# Minibinder design against a putative T6SS immunity lipoprotein

The target was a putative T6SS immunity periplasmic lipoprotein from Tatumella.

Target sequence: MIKHTLLCVPVLLTGCCGPGDRLPEIRYAQVNLSGKLPCITYAVSQGDHISAVQIASESSEGRAFFRFFTEDPPFPKKGQCLPLFEYPFKSAMSYSVYYSIYNINNPETFEVKARFTLSDQK

Starting binder sequence: NLSEEEKRNIRKYIRELISIVERIADLIEESLRQLREAVREGNDEDALEVFEIIKDLAKQMQLVLDRIEENIKKLM

This is the structural model for those sequences.
């Protein structure tokens, strides 16, 4: 009845993360669907620019789109709809759009995320 | 002759670029699934369309990899 099969305390792997590991901050955009195309906006700070864009549909029929900017990144302006690069949005589908934002005045980066569903009347 | 702060910023940028490569890789994997499905179904126009997307994603990945290389070299 005395069992000294004390299993070794389960390895505590929590807390092994390096102090410099950080995930990109996600900021959620505002999306206006009243027009023919989605109008995606966020709280632009001076010097923000788009380093990459990803557009994905949640449907298995949706086509992937990705663009990395090397020389002429777009610099969004407050209140301006973010660029959609002529992506062929289809009615009755859900999309996620991610803009990777870098700022010329500081090294912090974040992602602007928009998710929306288009009506089947468009 | 980069300061330690400048090197830390470059390393942070490299980590962010690596994340971008990972996202492009995920898009290629999904696009390959779409390609396999289009080929299986005999949908030749879809297959060509998806294949062209895969080629464009590979080009985007190469551009990001080139930027990573450039920044690694700055640390040397």
């Amino acid at each position: 009845m005395i069992k000294h099969t004390l299993l070794c305390v389960p390895v505590l792997l929590t807390g092994c993360c390096g102090p410099g590991d950080r995930l990109p901050e996600i900021r959620y955009a505002q999306v206006n669907l009243s027009g023919k195309l989605p109008c995606i906006t966020y709280a632009v700070s001076q010097g923000d620019h788009i380093s990459a864009v990803q557009i994905a549909s949640e449907s298995s029929e949706g086509r992937a789109f990705f663009r990395f900017f090397t020389e002429d990144p777009p610099f969004p302006k407050k209140g301006q709809c973010l660029p959609l690069f002529e992506y062929p949005f289809k009615s009755a589908m859900s999309y996620s759009v991610y803009y990777s934002i870098y700022n010329i005045n500081n090294p912090e980066t974040f992602e602007v995320k928009a998710r929306f569903t288009l009506s089947d009347q468009k | 002759n980069l300061s330690e702060e400048e090197k830390r910023n470059i390393r942070k940028y490299i980590r962010e670029l690596i994340s971008i490569v990972e996202r492009i890789a995920d898009l290629i994997e999904e696009s390959l699934r779409q390609l396999r499905e289009a080929v299986r179904e005999g949908n030749d126009e879809d297959a060509l369309e998806v294949f062209e997307i895969i080629k464009d994603l590979a080009k985007q990945m190469q551009l990001v990899l080139d930027r990573i290389e450039e920044n690694i070299k700055k640390l040397m």

All structures here were modeled, and every effect on binding is a prediction drawn from those models rather than a measurement.

## Round 1

Asn9Tyr/Leu27Ile, both in the binder's first helix, was predicted to be strongly deleterious. Tyr9 lay against target Pro107 as Asn9 had. Leu27 had rested on the target's Gln54, Ala64 and Phe66, but Ile27 missed Ala64, and the salt bridge from binder Asp46 to target Arg63 also disappeared. Isoleucine branches closer to the backbone and may fit worse, though neither mutation was tested alone. The starting sequence remained the working design.

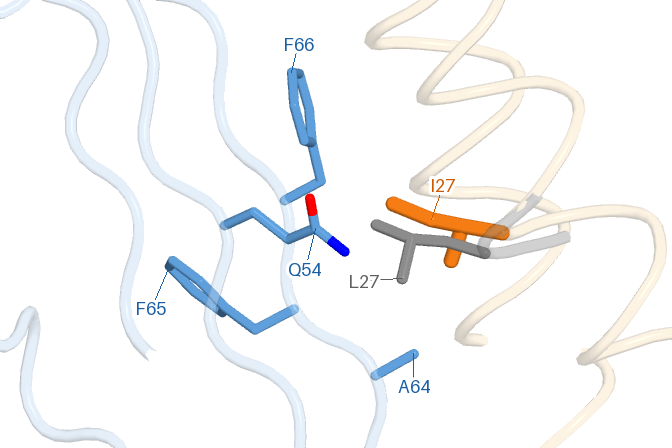
Leu27Ile beside target Gln54, Ala64 and Phe66, with the old side chain in gray, the new one in orange and target residues in blue. Each close-up shows one of several predicted models, with close polar atoms joined by dashes; the description keeps to bonds found in a majority of the models.

## Round 2

On its own, Leu27Thr was predicted to be deleterious. Threonine gave up leucine's packing for a hydrogen bond to target Gln54, while binder Gln34 lost its bonds to the backbone of target Ser60 and Gly62. A small polar side chain apparently could not replace leucine's nonpolar surface.

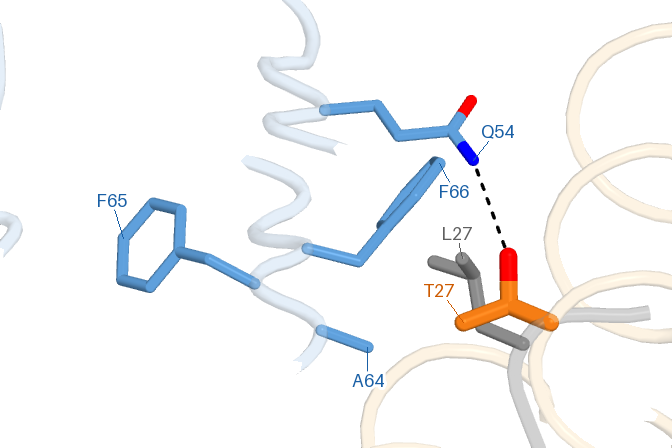
Leu27Thr with target Gln54, Ala64 and Phe66.

## Round 3

Leu57Tyr, in the second helix, also had a deleterious predicted effect. Both side chains only grazed target Ala64 and Phe66. The larger ring may have shifted its neighbors, since binder Leu27 lost target Ala64 and binder Ile20 moved from target Phe66 to Ala52 and Phe68.

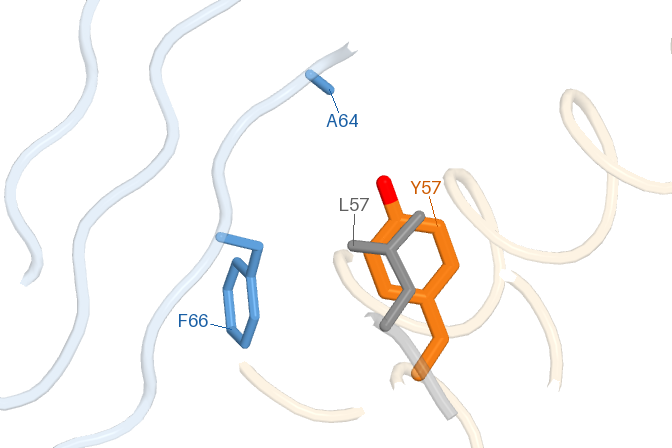
Leu57Tyr near target Ala64 and Phe66.

## Round 4

For Glu49Tyr/Gln60Phe, the prediction was strongly deleterious, and the binder could not be placed reliably. In the second helix, Glu49 had formed a salt bridge with target Arg63. Gln60 had leaned on target Phe66 and Arg67 and hydrogen-bonded to the backbone of Phe68. Tyrosine lacks the charge for the first role, and phenylalanine lacks the polar group for the second.

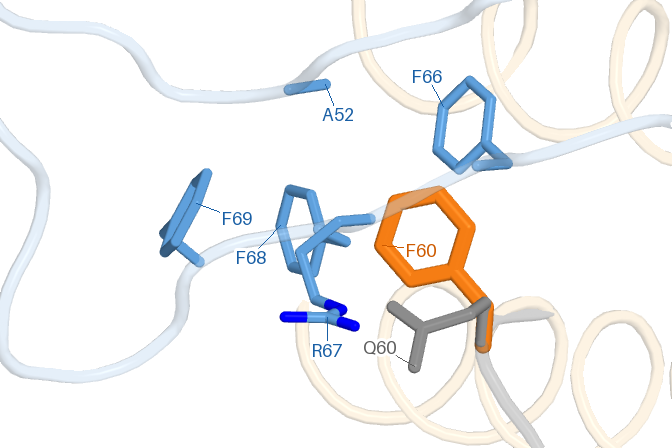
Gln60Phe, overlaid on the earlier design's pose, with target Phe66, Arg67 and Phe68.

## Round 5

Leu17Phe/Leu27Val was predicted to be strongly deleterious. In the first helix, Phe17 kept leucine's contact with target Phe68 and added Tyr102. The shorter Val27 held only target Ala64, losing Gln54 and Phe66, and binder Arg23 lost its hydrogen bond to target Gln54. Poorer filling at position 27 was a plausible cause, although Phe17 may have contributed.

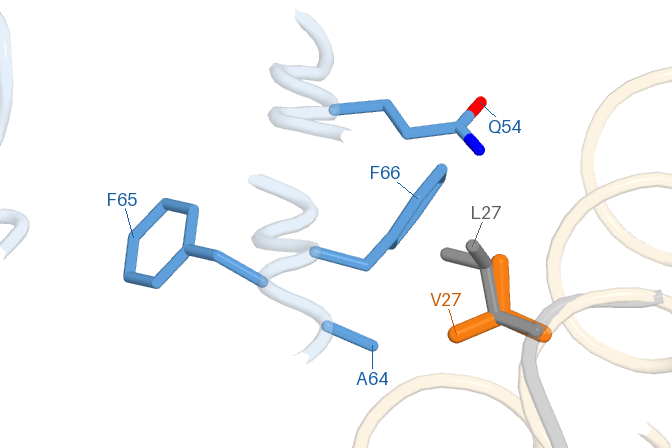
Leu27Val with target Gln54, Ala64 and Phe66.

## Round 6

Leu17Ile/Gln60Glu gave a strongly deleterious prediction, with no dependable binding arrangement. Isoleucine changed the shape of a side chain that had met target Phe68. Glutamate resembles glutamine in size but is charged and cannot donate a hydrogen bond, which might have spoiled the link to that residue's backbone. The two effects could not be separated.

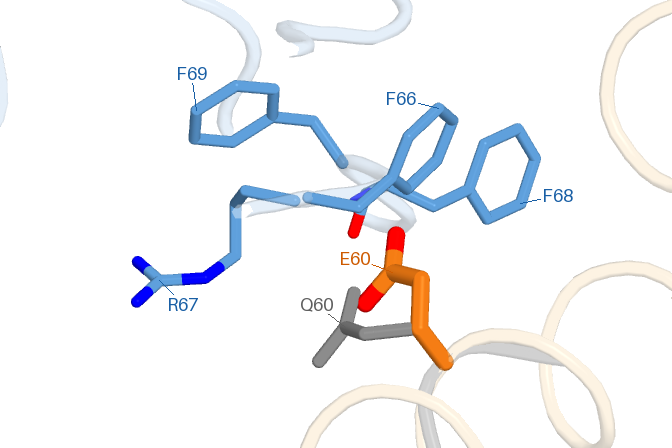
Gln60Glu, superimposed on the earlier design's pose, beside target Phe66, Arg67 and Phe68.

## Round 7

Gln60Tyr alone was predicted to be strongly deleterious, again leaving the binder's position uncertain. One mutation here was therefore enough to unsettle the modeled complex. Together with the phenylalanine and glutamate variants, this suggested that the site needs glutamine's combination of modest size and a neutral, hydrogen-bonding amide.

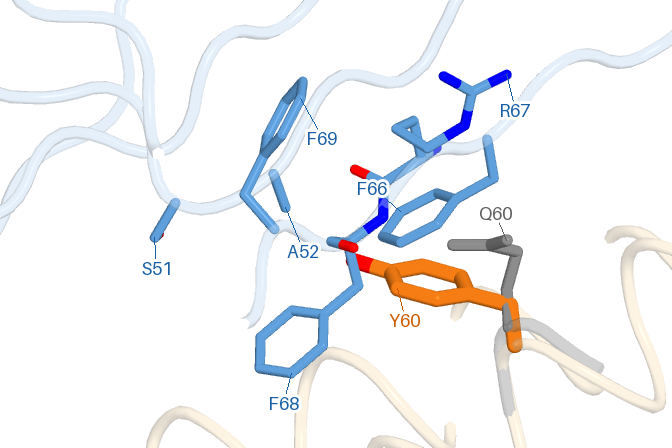
Gln60Tyr, placed on the earlier design's pose, with target Phe66, Arg67 and Phe68.

## Round 8

The predicted effect of Arg67Lys, in the second helix, was neutral. Lysine still lay along target Phe68 but dropped arginine's hydrogen bond to the backbone of target Thr70, which binder Leu63 also stopped touching. Those contacts seemed dispensable. The working design kept Arg67.

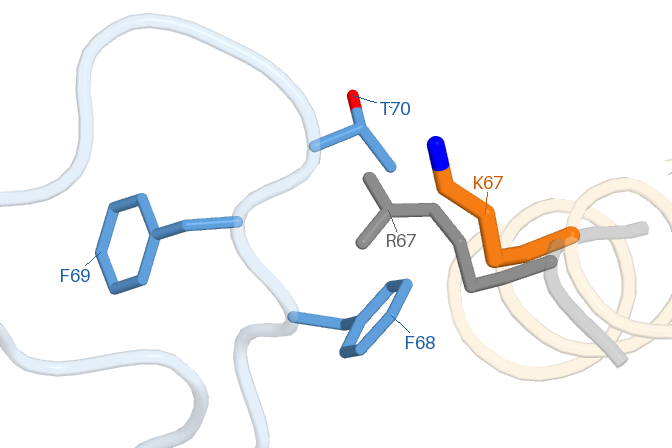
Arg67Lys beside target Phe68, Phe69 and Thr70.

## Round 9

Gln34Trp/Gln60Phe was predicted to be strongly deleterious and yielded no trustworthy placement. Gln34, in the first helix, had hydrogen-bonded to the target's loop backbone at Ser60 and Gly62, a role tryptophan would struggle to copy. Every earlier replacement of binder Gln60 had fared similarly, so little could be concluded about Trp34.

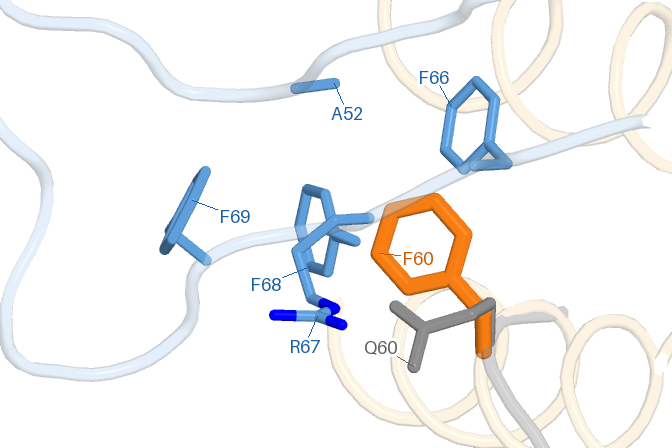
Gln60Phe, laid over the earlier design's pose, near target Phe66, Arg67 and Phe68.

## Round 10

With Asp46Glu/Glu49Tyr, both in the second helix, the prediction was strongly deleterious. The original acids had each formed a salt bridge with target Arg63. Glu46 kept the charge but made no lasting contact, and Tyr49 only brushed the arginine. Binder Gln34 also let go of target Ser60 and Gly62, suggesting that the acids help hold this whole loop.

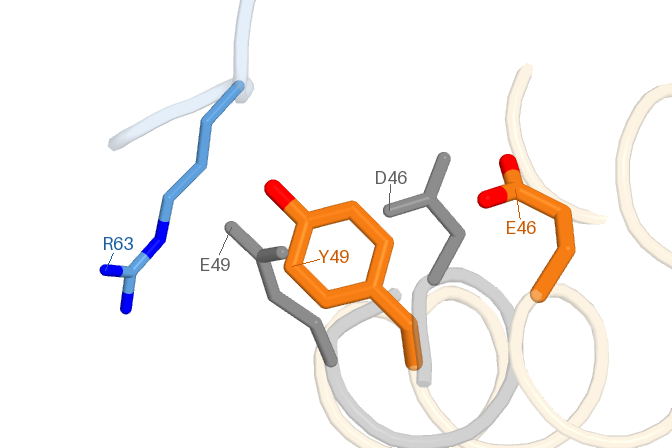
Asp46Glu and Glu49Tyr with target Arg63.

## Round 11

Ile20Met, in the first helix, was predicted to be beneficial. Isoleucine had engaged only target Phe66, whereas methionine also reached Ala52 and Phe68. Its longer, flexible side chain probably filled this hydrophobic patch on the target's strands more completely. The variant became the working design.

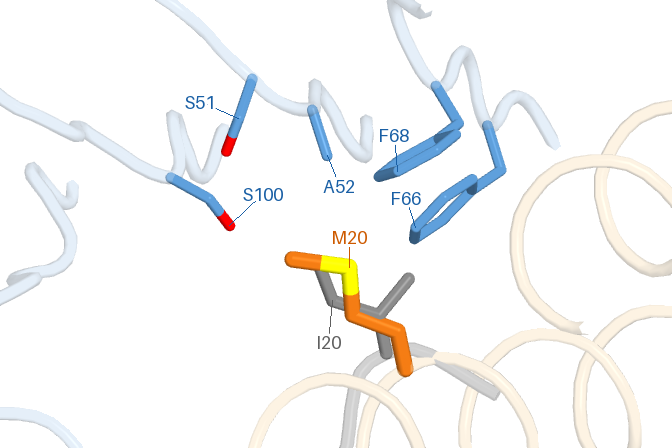
Ile20Met among target Ala52, Phe66 and Phe68.

## Round 12

Added to Met20 in the first helix, Asn9Phe/Glu16Gln had a beneficial predicted effect. Asn9 had no persistent contact in the working design, but Phe9 spread across target Tyr102, Pro107, Glu108 and Thr109. Glu16 had hydrogen-bonded to target Thr109. Gln16 rested against that residue and bonded to target Glu111 and the backbone of Ile101 and Phe110.

The ring likely buried more surface, while the amide supplied a hydrogen-bond donor and removed a negative charge near target Glu111. Neither mutation could be credited separately, and both entered the working design.

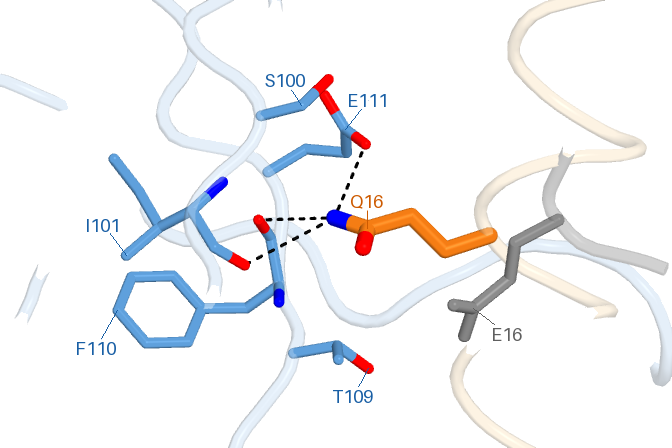
Glu16Gln with target Ile101, Thr109, Phe110 and Glu111.

## Round 13

Arg33Tyr, in the first helix, was predicted to be neutral. Arginine's hydrogen bond to the backbone of target Ser60 vanished, and tyrosine found no regular partner. That bond evidently mattered little, and the mutation was not kept.

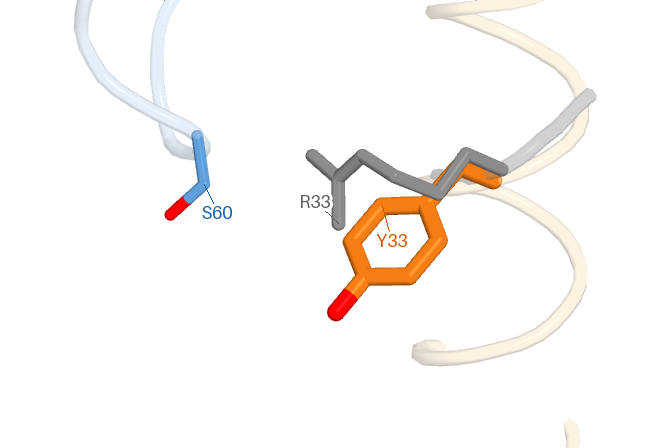
Arg33Tyr near target Ser60.

## Round 14

Leu27Lys/Arg33Asp came out as strongly deleterious in the prediction. Lys27 touched target Ala56 and Ala64 but left Gln54 and Phe66, and Asp33 did not hold target Ser60. Binder Asp46 also lost its salt bridge to target Arg63. A charge in leucine's largely nonpolar site seemed the likelier problem, though aspartate's share was unknown.

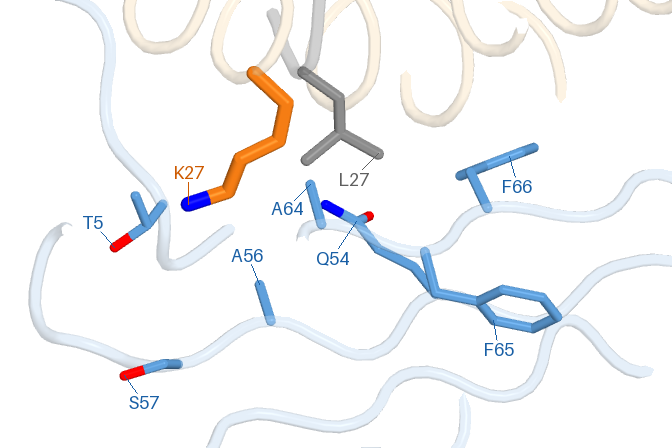
Leu27Lys with target Gln54, Ala56, Ala64 and Phe66.

## Round 15

Together, Arg33Ile/Val64Ile was predicted to be neutral. Ile33 forfeited the bond to target Ser60. In the second helix, Ile64 retained valine's contact with target Phe68 and extended to Phe66. The added packing brought no net gain, and the working design was unchanged.

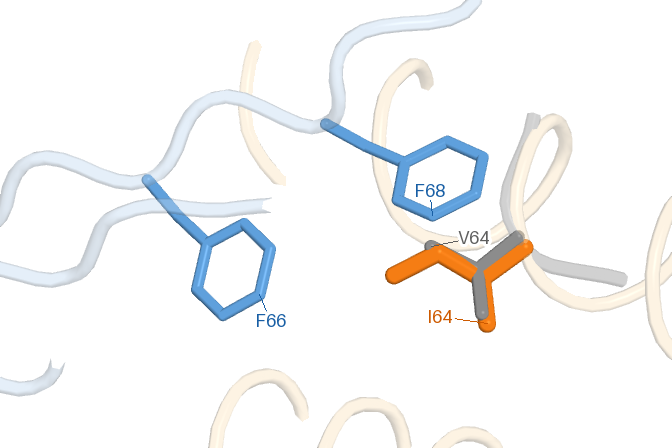
Val64Ile against target Phe66 and Phe68.

## Round 16

The prediction for Tyr13Asn/Asp56Phe was deleterious. Tyr13, in the first helix, had covered target Tyr102 and Thr109. Asn13 touched and hydrogen-bonded to Tyr102 alone, and binder Phe9 lost target Tyr102, Glu108 and Thr109. In the second helix, Phe56 merely skimmed the target, much as aspartate had. Tyr13 may have been supporting Phe9, but the pair did not isolate that effect.

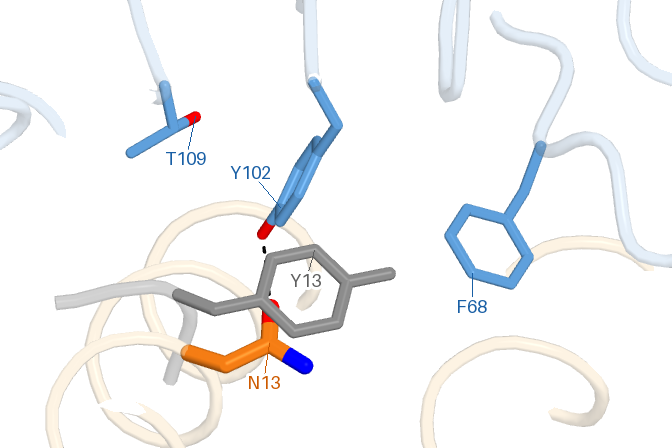
Tyr13Asn with target Phe68, Tyr102 and Thr109.

## Round 17

Arg23Gln, in the first helix, was predicted to be deleterious. Arginine had formed a salt bridge with target Glu111, hydrogen-bonded to Gln54 and Ser100, and lain against Gln54 and Tyr98. Glutamine made only glancing contact with target Gln54 and Phe66, presumably because it lacks both the reach and the charge. Arg23 was retained.

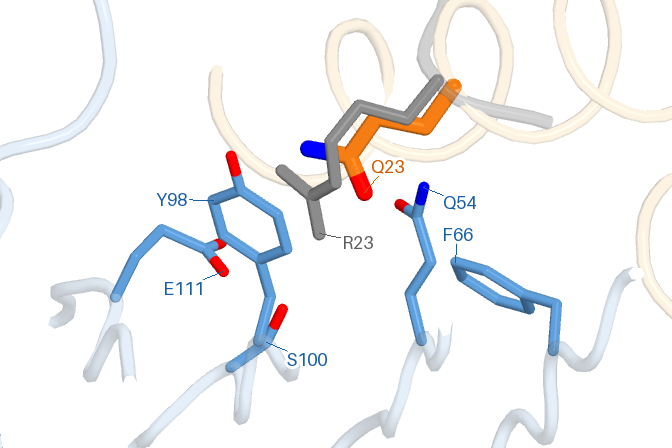
Arg23Gln with target Gln54, Tyr98, Ser100 and Glu111.

## Overall best design

The best design carried Asn9Phe/Glu16Gln/Ile20Met. It was predicted to be far better than the start, with a confidently modeled interface.

Final binder sequence: NLSEEEKRFIRKYIRQLISMVERIADLIEESLRQLREAVREGNDEDALEVFEIIKDLAKQMQLVLDRIEENIKKLM

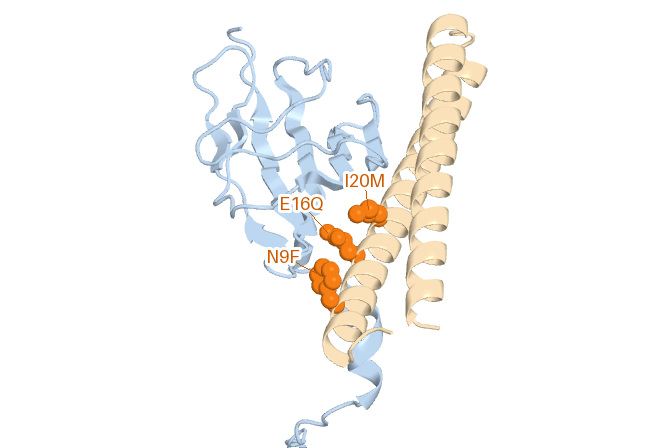
The final complex, with the target in pale blue, the binder in pale orange and side chains that differ from the start as orange spheres.

## What the target wants from a binder

The predictions favored hydrophobic coverage of the target's strands around Phe66 and Phe68, using methionine at binder position 20 and leucine at 27, alongside Leu17, Ile24 and Val64. Near target Tyr102 and Thr109, they favored aromatic rings at binder positions 9 and 13 with a neutral amide at 16, although that evidence came from paired mutations.

The favored polar anchors were binder Gln60 against the backbone of target Phe68, Arg23 against target Glu111, and the Asp46 and Glu49 pair against target Arg63. Binder positions 33 and 67 tolerated the loss of their hydrogen bonds to the target's backbone.

The models argued against replacing binder Gln60 or shortening Arg23, against beta-branched or charged side chains at 27, and against tyrosine at 57. Added contacts were no guarantee of better predicted binding, especially when existing ones were lost.